# A nanobody against the sulfurtransferase TusA

An arginine on an exposed strand is the most distinctive residue of this site on TusA, a sulfurtransferase from Pseudomonadota. Leucines and acidic residues surround it, and a helix runs alongside. The binder is a 126-residue nanobody. All structures and binding effects here are computational predictions, with no experimental measurements behind them.

Target sequence: MYCPEPVMLLHNKIRDIAEGDLLRVIATDPSTERDIPKFCLYLGHELLETGQDGDRYVYLIKKKAET

Starting nanobody: QVQLVESGGGLVQAGDSLRLSCAASGRPISGDTIGWFRQALGKEREFVAVILRSGSSTYYTDSVKGRFTISRDNAKNTVYLQMNSLKPEDTAVYYCARIPEIDLSSRSLDDDGYYWGQGTQVTVSS

Predicted complex (target, then binder):
């Protein structure tokens, strides 16, 4: 699993939510535009939104049922 | 700390409309992402709709697209779910919830977690 520091924090938080639940993610690092979609693809989570809110990158993830 | 209370459920006939309300107390929810979920008897809870804090971004599960509209009124600290063209398959307990958020740039978690209301029953008869 690719685990740069921002993605490691995301991985830890997703463990705390139930399958099918949503998590909103905010970042300032533009590399997350590459890394978060990769994370979702590799782990089977659904990426519902990517976008920007001011100078921050925003993501909405739905946790998949696969373990 | 926020508390969420759903209201507006009831028994209606297929084709009818209902508007659910999710009223928040304790603090403003204008900065929160709020979602509606539902759970039919004997089924797992499922996502229905979500509205981001910008208010311009909404997402819906496929079975409700075109029929349901999520909206927010920050002055009333309330999120709504307008449900049109209701079907018996929409019968469920509807919950609103605050969607948790993580800020990767600060390394600090906004660890409020999910806040769930107690739910409001919607029953659609044929």
């Amino acid at each position: 699993m690719y685990c740069p520091e921002p993605v490691m924090l995301l991985h830890n938080k997703i463990r705390d939510i139930a399958e099918g639940d949503l998590l909103r993610v905010i970042a300032t690092d533009p590399s997350t535009e590459r890394d978060i979609p990769k994370f979702c693809l590799y782990l089977g989570h659904e990426l519902l939104e990517t976008g920007q809110d001011g100078d921050r990158y925003v993501y909405l993830i739905k946790k998949k049922a696969e373990t | 700390q926020v508390q969420l209370v759903e209201s507006g459920g009831g028994l209606v006939q297929a084709g009818d409309s209902l508007r659910l309300s999710c009223a928040a107390s304790g603090r403003p929810i204008s900065g929160d992402t709020i979602g509606w979920f539902r759970q039919a008897l004997g089924k797992e809870r499922e996502f229905v709709a979500v509205i981001l804090r910008s208010g311009s971004s909404t997402y819906y599960t496929d079975s409700v697209k075109g029929r349901f509209t999520i909206s927010r009124d920050n002055a009333k600290n309330t999120v709504y779910l307008q449900m049109n063209s209701l079907k018996p398959e929409d019968t469920a307990v509807y919950y609103c919830a605050r969607i948790p958020e993580i800020d990767l740039s600060s390394r600090s978690l906004d660890d409020d977690g999910y806040y769930w209301g107690q739910g409001t029953q919607v029953t659609v008869s044929s």

Numbering is sequential along each chain and follows no antibody scheme. In the starting design, the nanobody's CDR3 loop pairs with the backbone of that arginine, target Arg24, and of target Ile26. CDR2 and framework residues cover the neighbouring surface around target Leu22 and Leu48. Every mutation is made in the binder, on the running best.

## The CDR3 strand and its surroundings

Round 1 combines Leu104Val and Leu109Tyr in CDR3. Leu104 rests against target Pro6, Val25 and Ala27 and forms a backbone hydrogen bond with Ile26, while Leu109 has no persistent target contact. Versus the running best, the pair is predicted to bind better, and both mutations are carried forward. Val104 keeps the leucine's contacts and adds target Leu10, whereas Tyr109 remains out of steady contact. Valine's preference for strands may suit this backbone pairing, although neither mutation is tested alone.

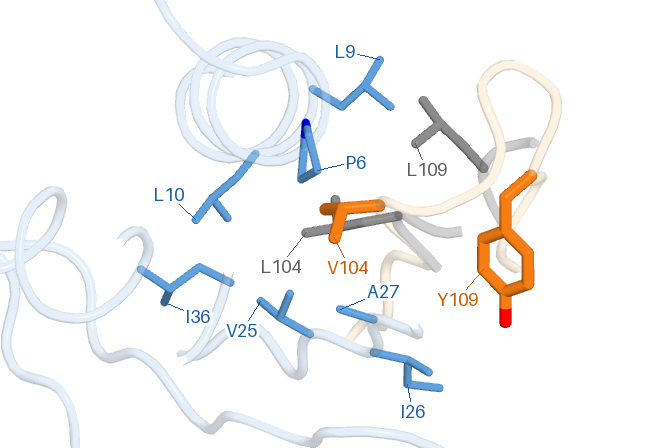
Leu104Val and Leu109Tyr near target Pro6, Leu10, Val25 and Ala27, with old side chains gray, new ones orange and target residues blue. Throughout, dashed lines are the polar contacts of just the one model drawn; a bond that most other predictions lack is treated as absent in the text.

Round 2 makes Ser57Ala in CDR2, where the serine only grazes target Glu49. Once Ser57Ala is in the sequence, predicted affinity is essentially unchanged, and the running best stands. Alanine makes no lasting target contact, which suggests that the serine hydroxyl contributes little.

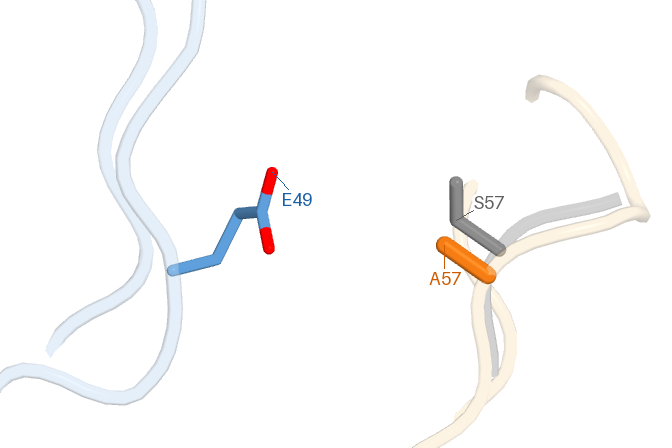
Ser57Ala beside target Glu49.

Round 3 pairs Glu101Tyr with Ile102Ser. Glu101 forms a salt bridge with target Arg24 and lies against Ile26, while Ile102 sits between helix and strand, touching target Leu9, Lys13, Leu23 and Val25. From what the model says, the pair likely diminishes binding greatly, and it is dropped. Tyr101 stays against Arg24 without the salt bridge, and Ser102 keeps the backbone hydrogen bonds but loses Leu9 and Val25. The lost charge pair and the reduced hydrophobic burial could both contribute.

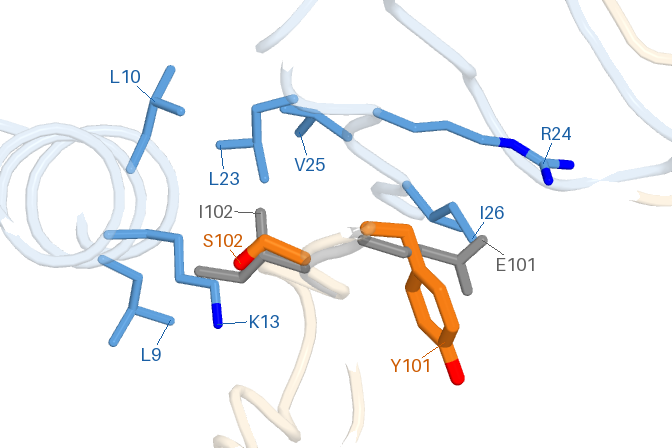
Glu101Tyr and Ile102Ser with target Leu9, Lys13, Leu23, Arg24, Val25 and Ile26.

Round 4 tests Thr33Val in CDR1 with Ile102Leu. Thr33 brushes target Arg24, and Ile102 occupies the groove between helix and strand. Compared with the running best, the pair produces looser predicted binding and is not kept. Val33 presses against Arg24, while Leu102 retains target Lys13 and gains Leu10 but leaves Leu9, Leu23 and Val25. Valine offers the arginine no polar partner, but this round cannot assign the loss to either mutation.

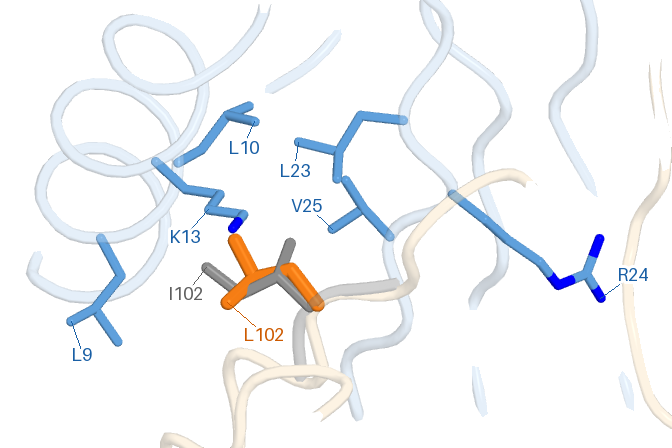
Ile102Leu among target Leu9, Leu10, Lys13, Leu23 and Val25.

Round 5 introduces Pro100Leu and Tyr114Ile. Pro100 touches target Leu23 and bonds to the Arg24 backbone; Tyr114 lies against target Ile17 and Asp21 and hydrogen-bonds to the Leu22 backbone. This variant is predicted to bind worse than the running best, which stays. Leu100 keeps the proline's contacts and adds target Lys13, but Ile114 retains only Ile17. Losing the tyrosine's hydrogen bond or the proline's restraint on the loop may explain the decline.

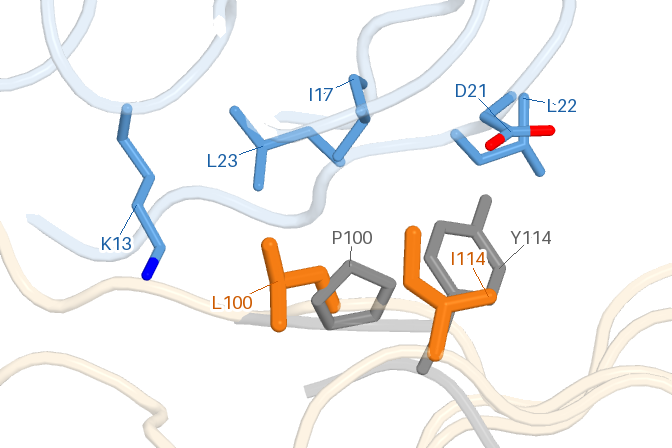
Pro100Leu and Tyr114Ile near target Lys13, Ile17, Asp21, Leu22 and Leu23.

## The charged and polar flanks of CDR3

Round 6 combines Glu101Phe and Arg107Glu. The original residues form salt bridges with target Arg24 and Glu5, respectively. With both mutations in the sequence, affinity is expected to be lower, and neither is retained. Phe101 still covers Arg24 and Ile26, while Glu107 touches target Leu9 and brings a negative charge close to Glu5. Two attractions are lost and a repulsion appears, a plausible cause of the drop.

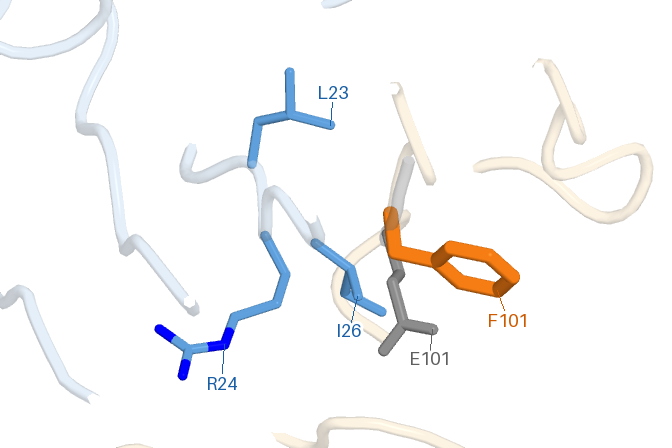
Glu101Phe beside target Leu23, Arg24 and Ile26.

Round 7 makes Arg107Phe alone, replacing the arginine that pairs with target Glu5. The model indicates that this likely weakens binding, so arginine stays. Phe107 settles against target Leu9 and gives up Glu5. A hydrophobic contact on the helix apparently does not make up for the lost charge pairing.

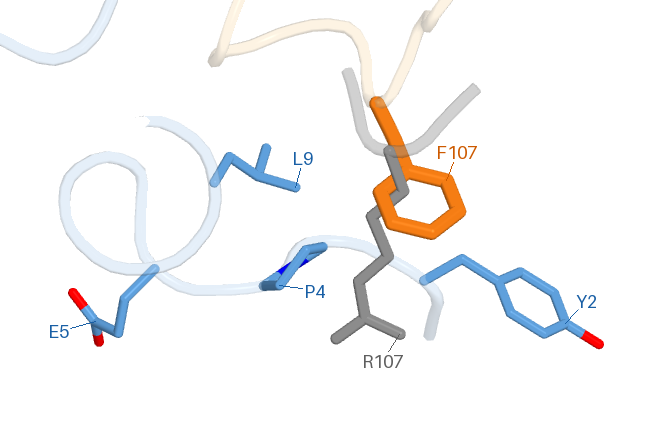
Arg107Phe near target Pro4, Glu5 and Leu9.

Round 8 joins Ser57Gln to Pro100Asn. Ser57 is at the fringe of target Glu49, and Pro100 meets target Leu23 where the backbone pairing begins. Relative to the running best, the pair produces much looser predicted binding and is discarded. The model cannot place this nanobody reliably, so there are no new contacts to interpret. A flexible, polar residue at position 100 may unsettle CDR3, but that is conjecture.

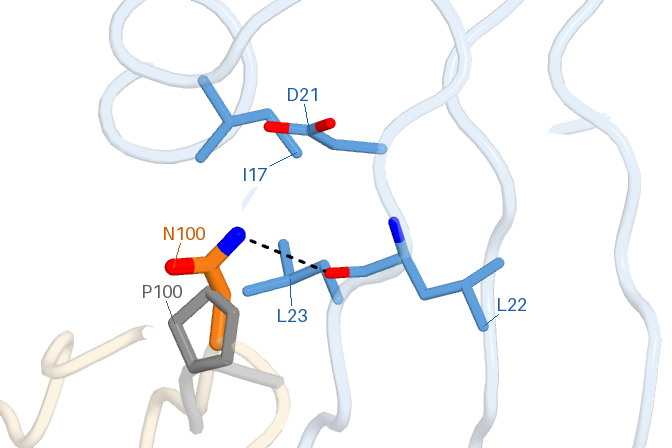
Pro100Asn with target Ile17, Asp21, Leu22 and Leu23.

Round 9 tests Asp103Glu and Ser105Arg. Asp103 lies against target Ile26, and Ser105 hydrogen-bonds to both the side chain and the backbone of target Thr28. Versus the running best, the pair binds worse in the prediction and is set aside. Glu103 only skims target Ile26 and Arg56, while Arg105 leaves Thr28 to touch Pro6 and form a salt bridge with Asp29. That exposed charge pair may be worth less than the close fit of the shorter residues.

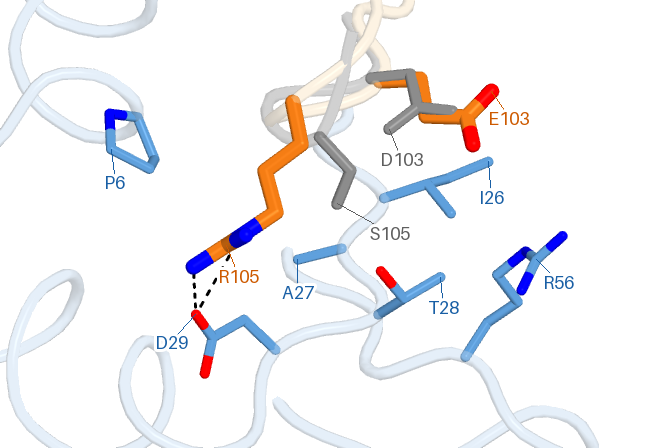
Asp103Glu and Ser105Arg near target Pro6, Ile26, Thr28, Asp29 and Arg56.

## The pocket near target Pro6 and the CDR2 face

Round 10 combines Tyr59Trp in CDR2 with Val104Met. Tyr59 rests on target Leu48, and Val104 sits among target Pro6, Leu10, Val25 and Ala27. Once these mutations are in place, computed affinity is lower, and the running best is unchanged. Trp59 shifts from Leu48 to Glu49, while Met104 loses Leu10 but reaches further, to target Val7 and Ile36. The deeper reach does not rescue the pair, and either larger side chain could be a poorer fit.

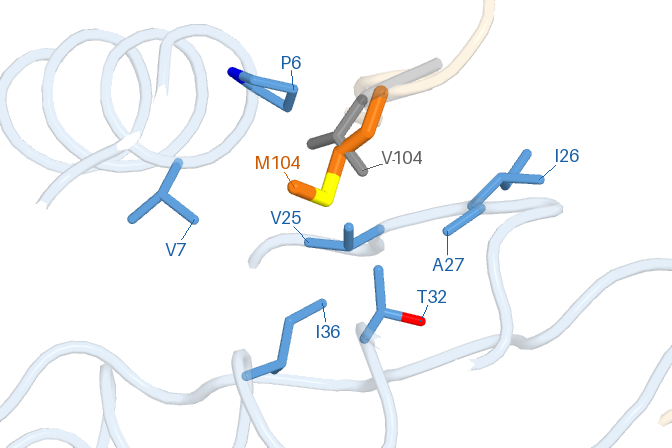
Val104Met among target Pro6, Val7, Val25, Ala27 and Ile36.

Round 11 brings together Ile102Leu and Val104Asp, at the two CDR3 positions that face the nonpolar groove lined by target Leu9, Leu10 and Val25. According to the model, the pair likely reduces binding sharply, and it is not adopted. Leu102 touches all of those residues and Lys13, while Asp104 abandons Leu10 and Val25 and hydrogen-bonds to target Thr28. The cost of putting a carboxylate in a hydrophobic pocket is a likely factor, though it is not isolated here.

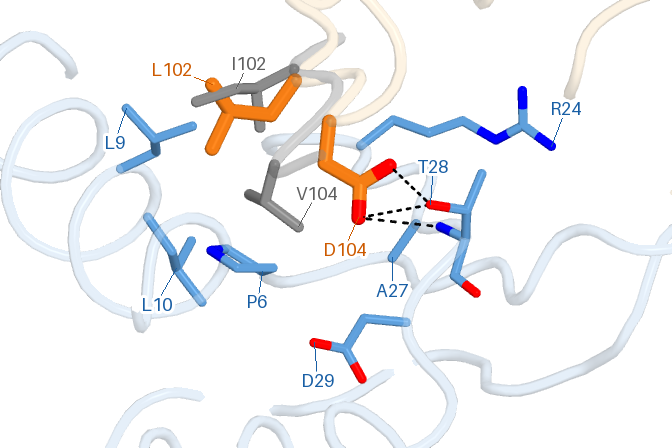
Ile102Leu and Val104Asp with target Pro6, Leu9, Leu10, Ala27 and Thr28.

Round 12 makes Leu52Tyr and Ser105Pro. Leu52 has only slight contact with target Arg24, Glu49 and Leu60, and Ser105 hydrogen-bonds to target Thr28. These mutations produce far looser modelled binding than the running best and are dropped. Tyr52 meets Arg24 and hydrogen-bonds to Glu49, but binder Val50 loses target Leu22 and binder Ile99 loses target Leu23. Pro105 touches target Ala27, Thr28 and Arg56 without the serine's hydrogen bonds. Those missing bonds, or crowding by the tyrosine, may be responsible.

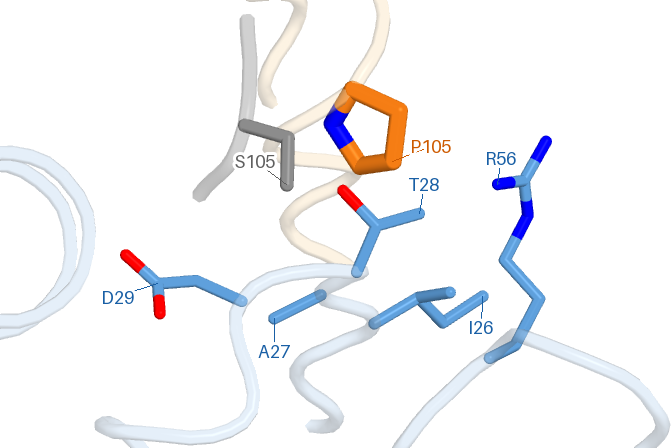
Ser105Pro near target Ala27, Thr28 and Arg56.

Round 13 makes Tyr59Ser alone, removing the ring that rests on target Leu48. Against the running best, this mutant is predicted to bind worse, so tyrosine remains. Ser59 scarcely reaches Leu48, suggesting that the ring provides useful cover for that leucine.

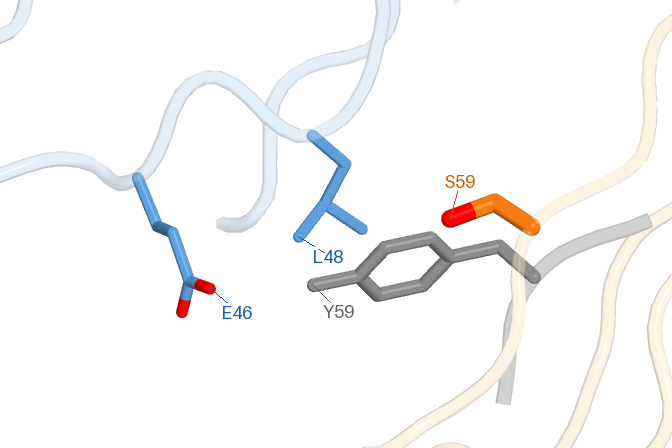
Tyr59Ser beside target Glu46 and Leu48.

## The surfaces on either side of target Arg24

Round 14 pairs Thr33Asp with Ser57Arg. The old residues make only glancing contact with target Arg24 and Glu49, respectively. With both in the sequence, affinity is expected to be higher, and this design becomes the running best. Asp33 forms a salt bridge with Arg24 and Arg57 forms one with Glu49. Binder Tyr59 gains hydrogen bonds to Glu49 and the Leu48 backbone, although binder Arg107 loses target Glu5. Matching the charges on this face probably drives the gain, but the share of each mutation is unknown.

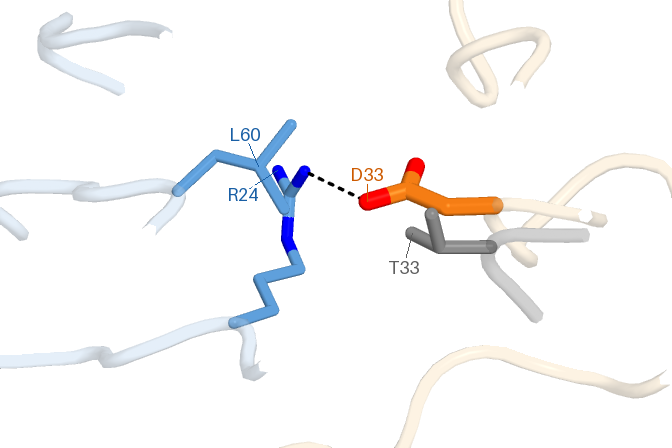
Thr33Asp near target Arg24 and Leu60.

Round 15 makes Ile102Leu alone. In the new running best, Ile102 touches target Lys13, Leu23 and Val25. From what the model says, the mutation likely enhances binding, and it is carried forward. Leu102 exchanges Val25 for Leu10 and preserves the backbone pairing. Binder Arg107 regains its salt bridge with Glu5, and binder Tyr109 now touches Lys13, so the loop may sit better against the helix. The losses in rounds 4 and 11 may therefore reflect the accompanying mutations, although the background also differs.

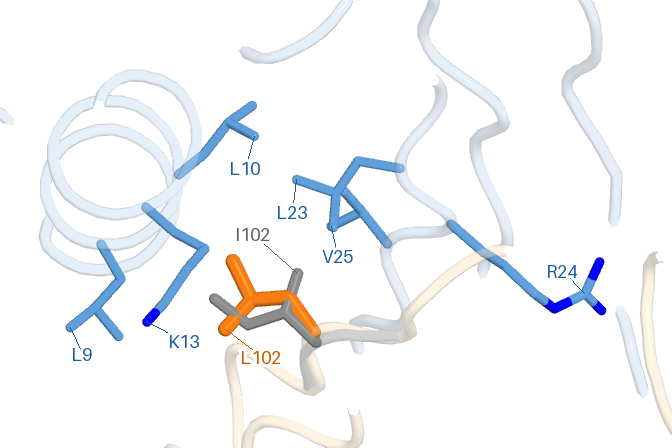
Ile102Leu with target Leu9, Leu10, Lys13, Leu23 and Val25.

Round 16 combines Val50Phe and Arg57Leu. Val50 lies against target Leu22, and Arg57 pairs with target Glu49. Compared with the running best, the pair produces much looser predicted binding and is not kept. Phe50 turns from Leu22 toward target Arg24 and Leu60, and Leu57 has no stable target contact. The lost salt bridge and an oversized ring are both plausible causes.

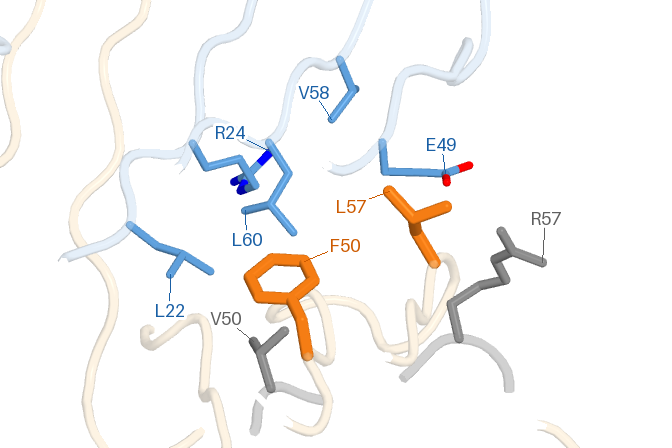
Val50Phe and Arg57Leu near target Leu22, Arg24, Glu49 and Leu60.

## The whole interface

The best design overall comes from round 15 and carries Thr33Asp, Ser57Arg, Ile102Leu, Leu104Val and Leu109Tyr. It is predicted to bind far better than the starting nanobody, and its interface is modelled with confidence.

Final nanobody: QVQLVESGGGLVQAGDSLRLSCAASGRPISGDDIGWFRQALGKEREFVAVILRSGSRTYYTDSVKGRFTISRDNAKNTVYLQMNSLKPEDTAVYYCARIPELDVSSRSYDDDGYYWGQGTQVTVSS

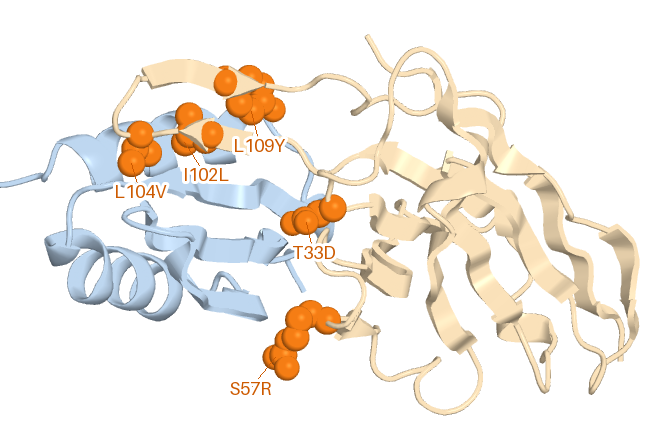
The final complex, with TusA in pale blue, the nanobody in pale orange and the side chains that differ from the start as orange spheres.

The predictions favor a CDR3 that pairs with the backbone of target Arg24 and Ile26 and fills the adjacent groove with aliphatic side chains: leucine at binder position 102 and valine at 104. Around this core they favor complementary charges, with binder Asp33 and Glu101 facing target Arg24, binder Arg57 facing Glu49, and binder Arg107 facing Glu5. Binder Tyr59 covers target Leu48, and the small hydroxyl side chain of binder Ser105 suits target Thr28. Binder Val50, Pro100 and Tyr114 complete the contact along target residues 21 to 23.

The predictions disfavor polar residues at binder positions 102 and 104, bulky rings at 50 and 52, and exchanging salt bridges or hydrogen bonds for nonpolar contact. Most of this evidence comes from paired mutations. The clearest single-position evidence supports Leu102, Arg107 and Tyr59.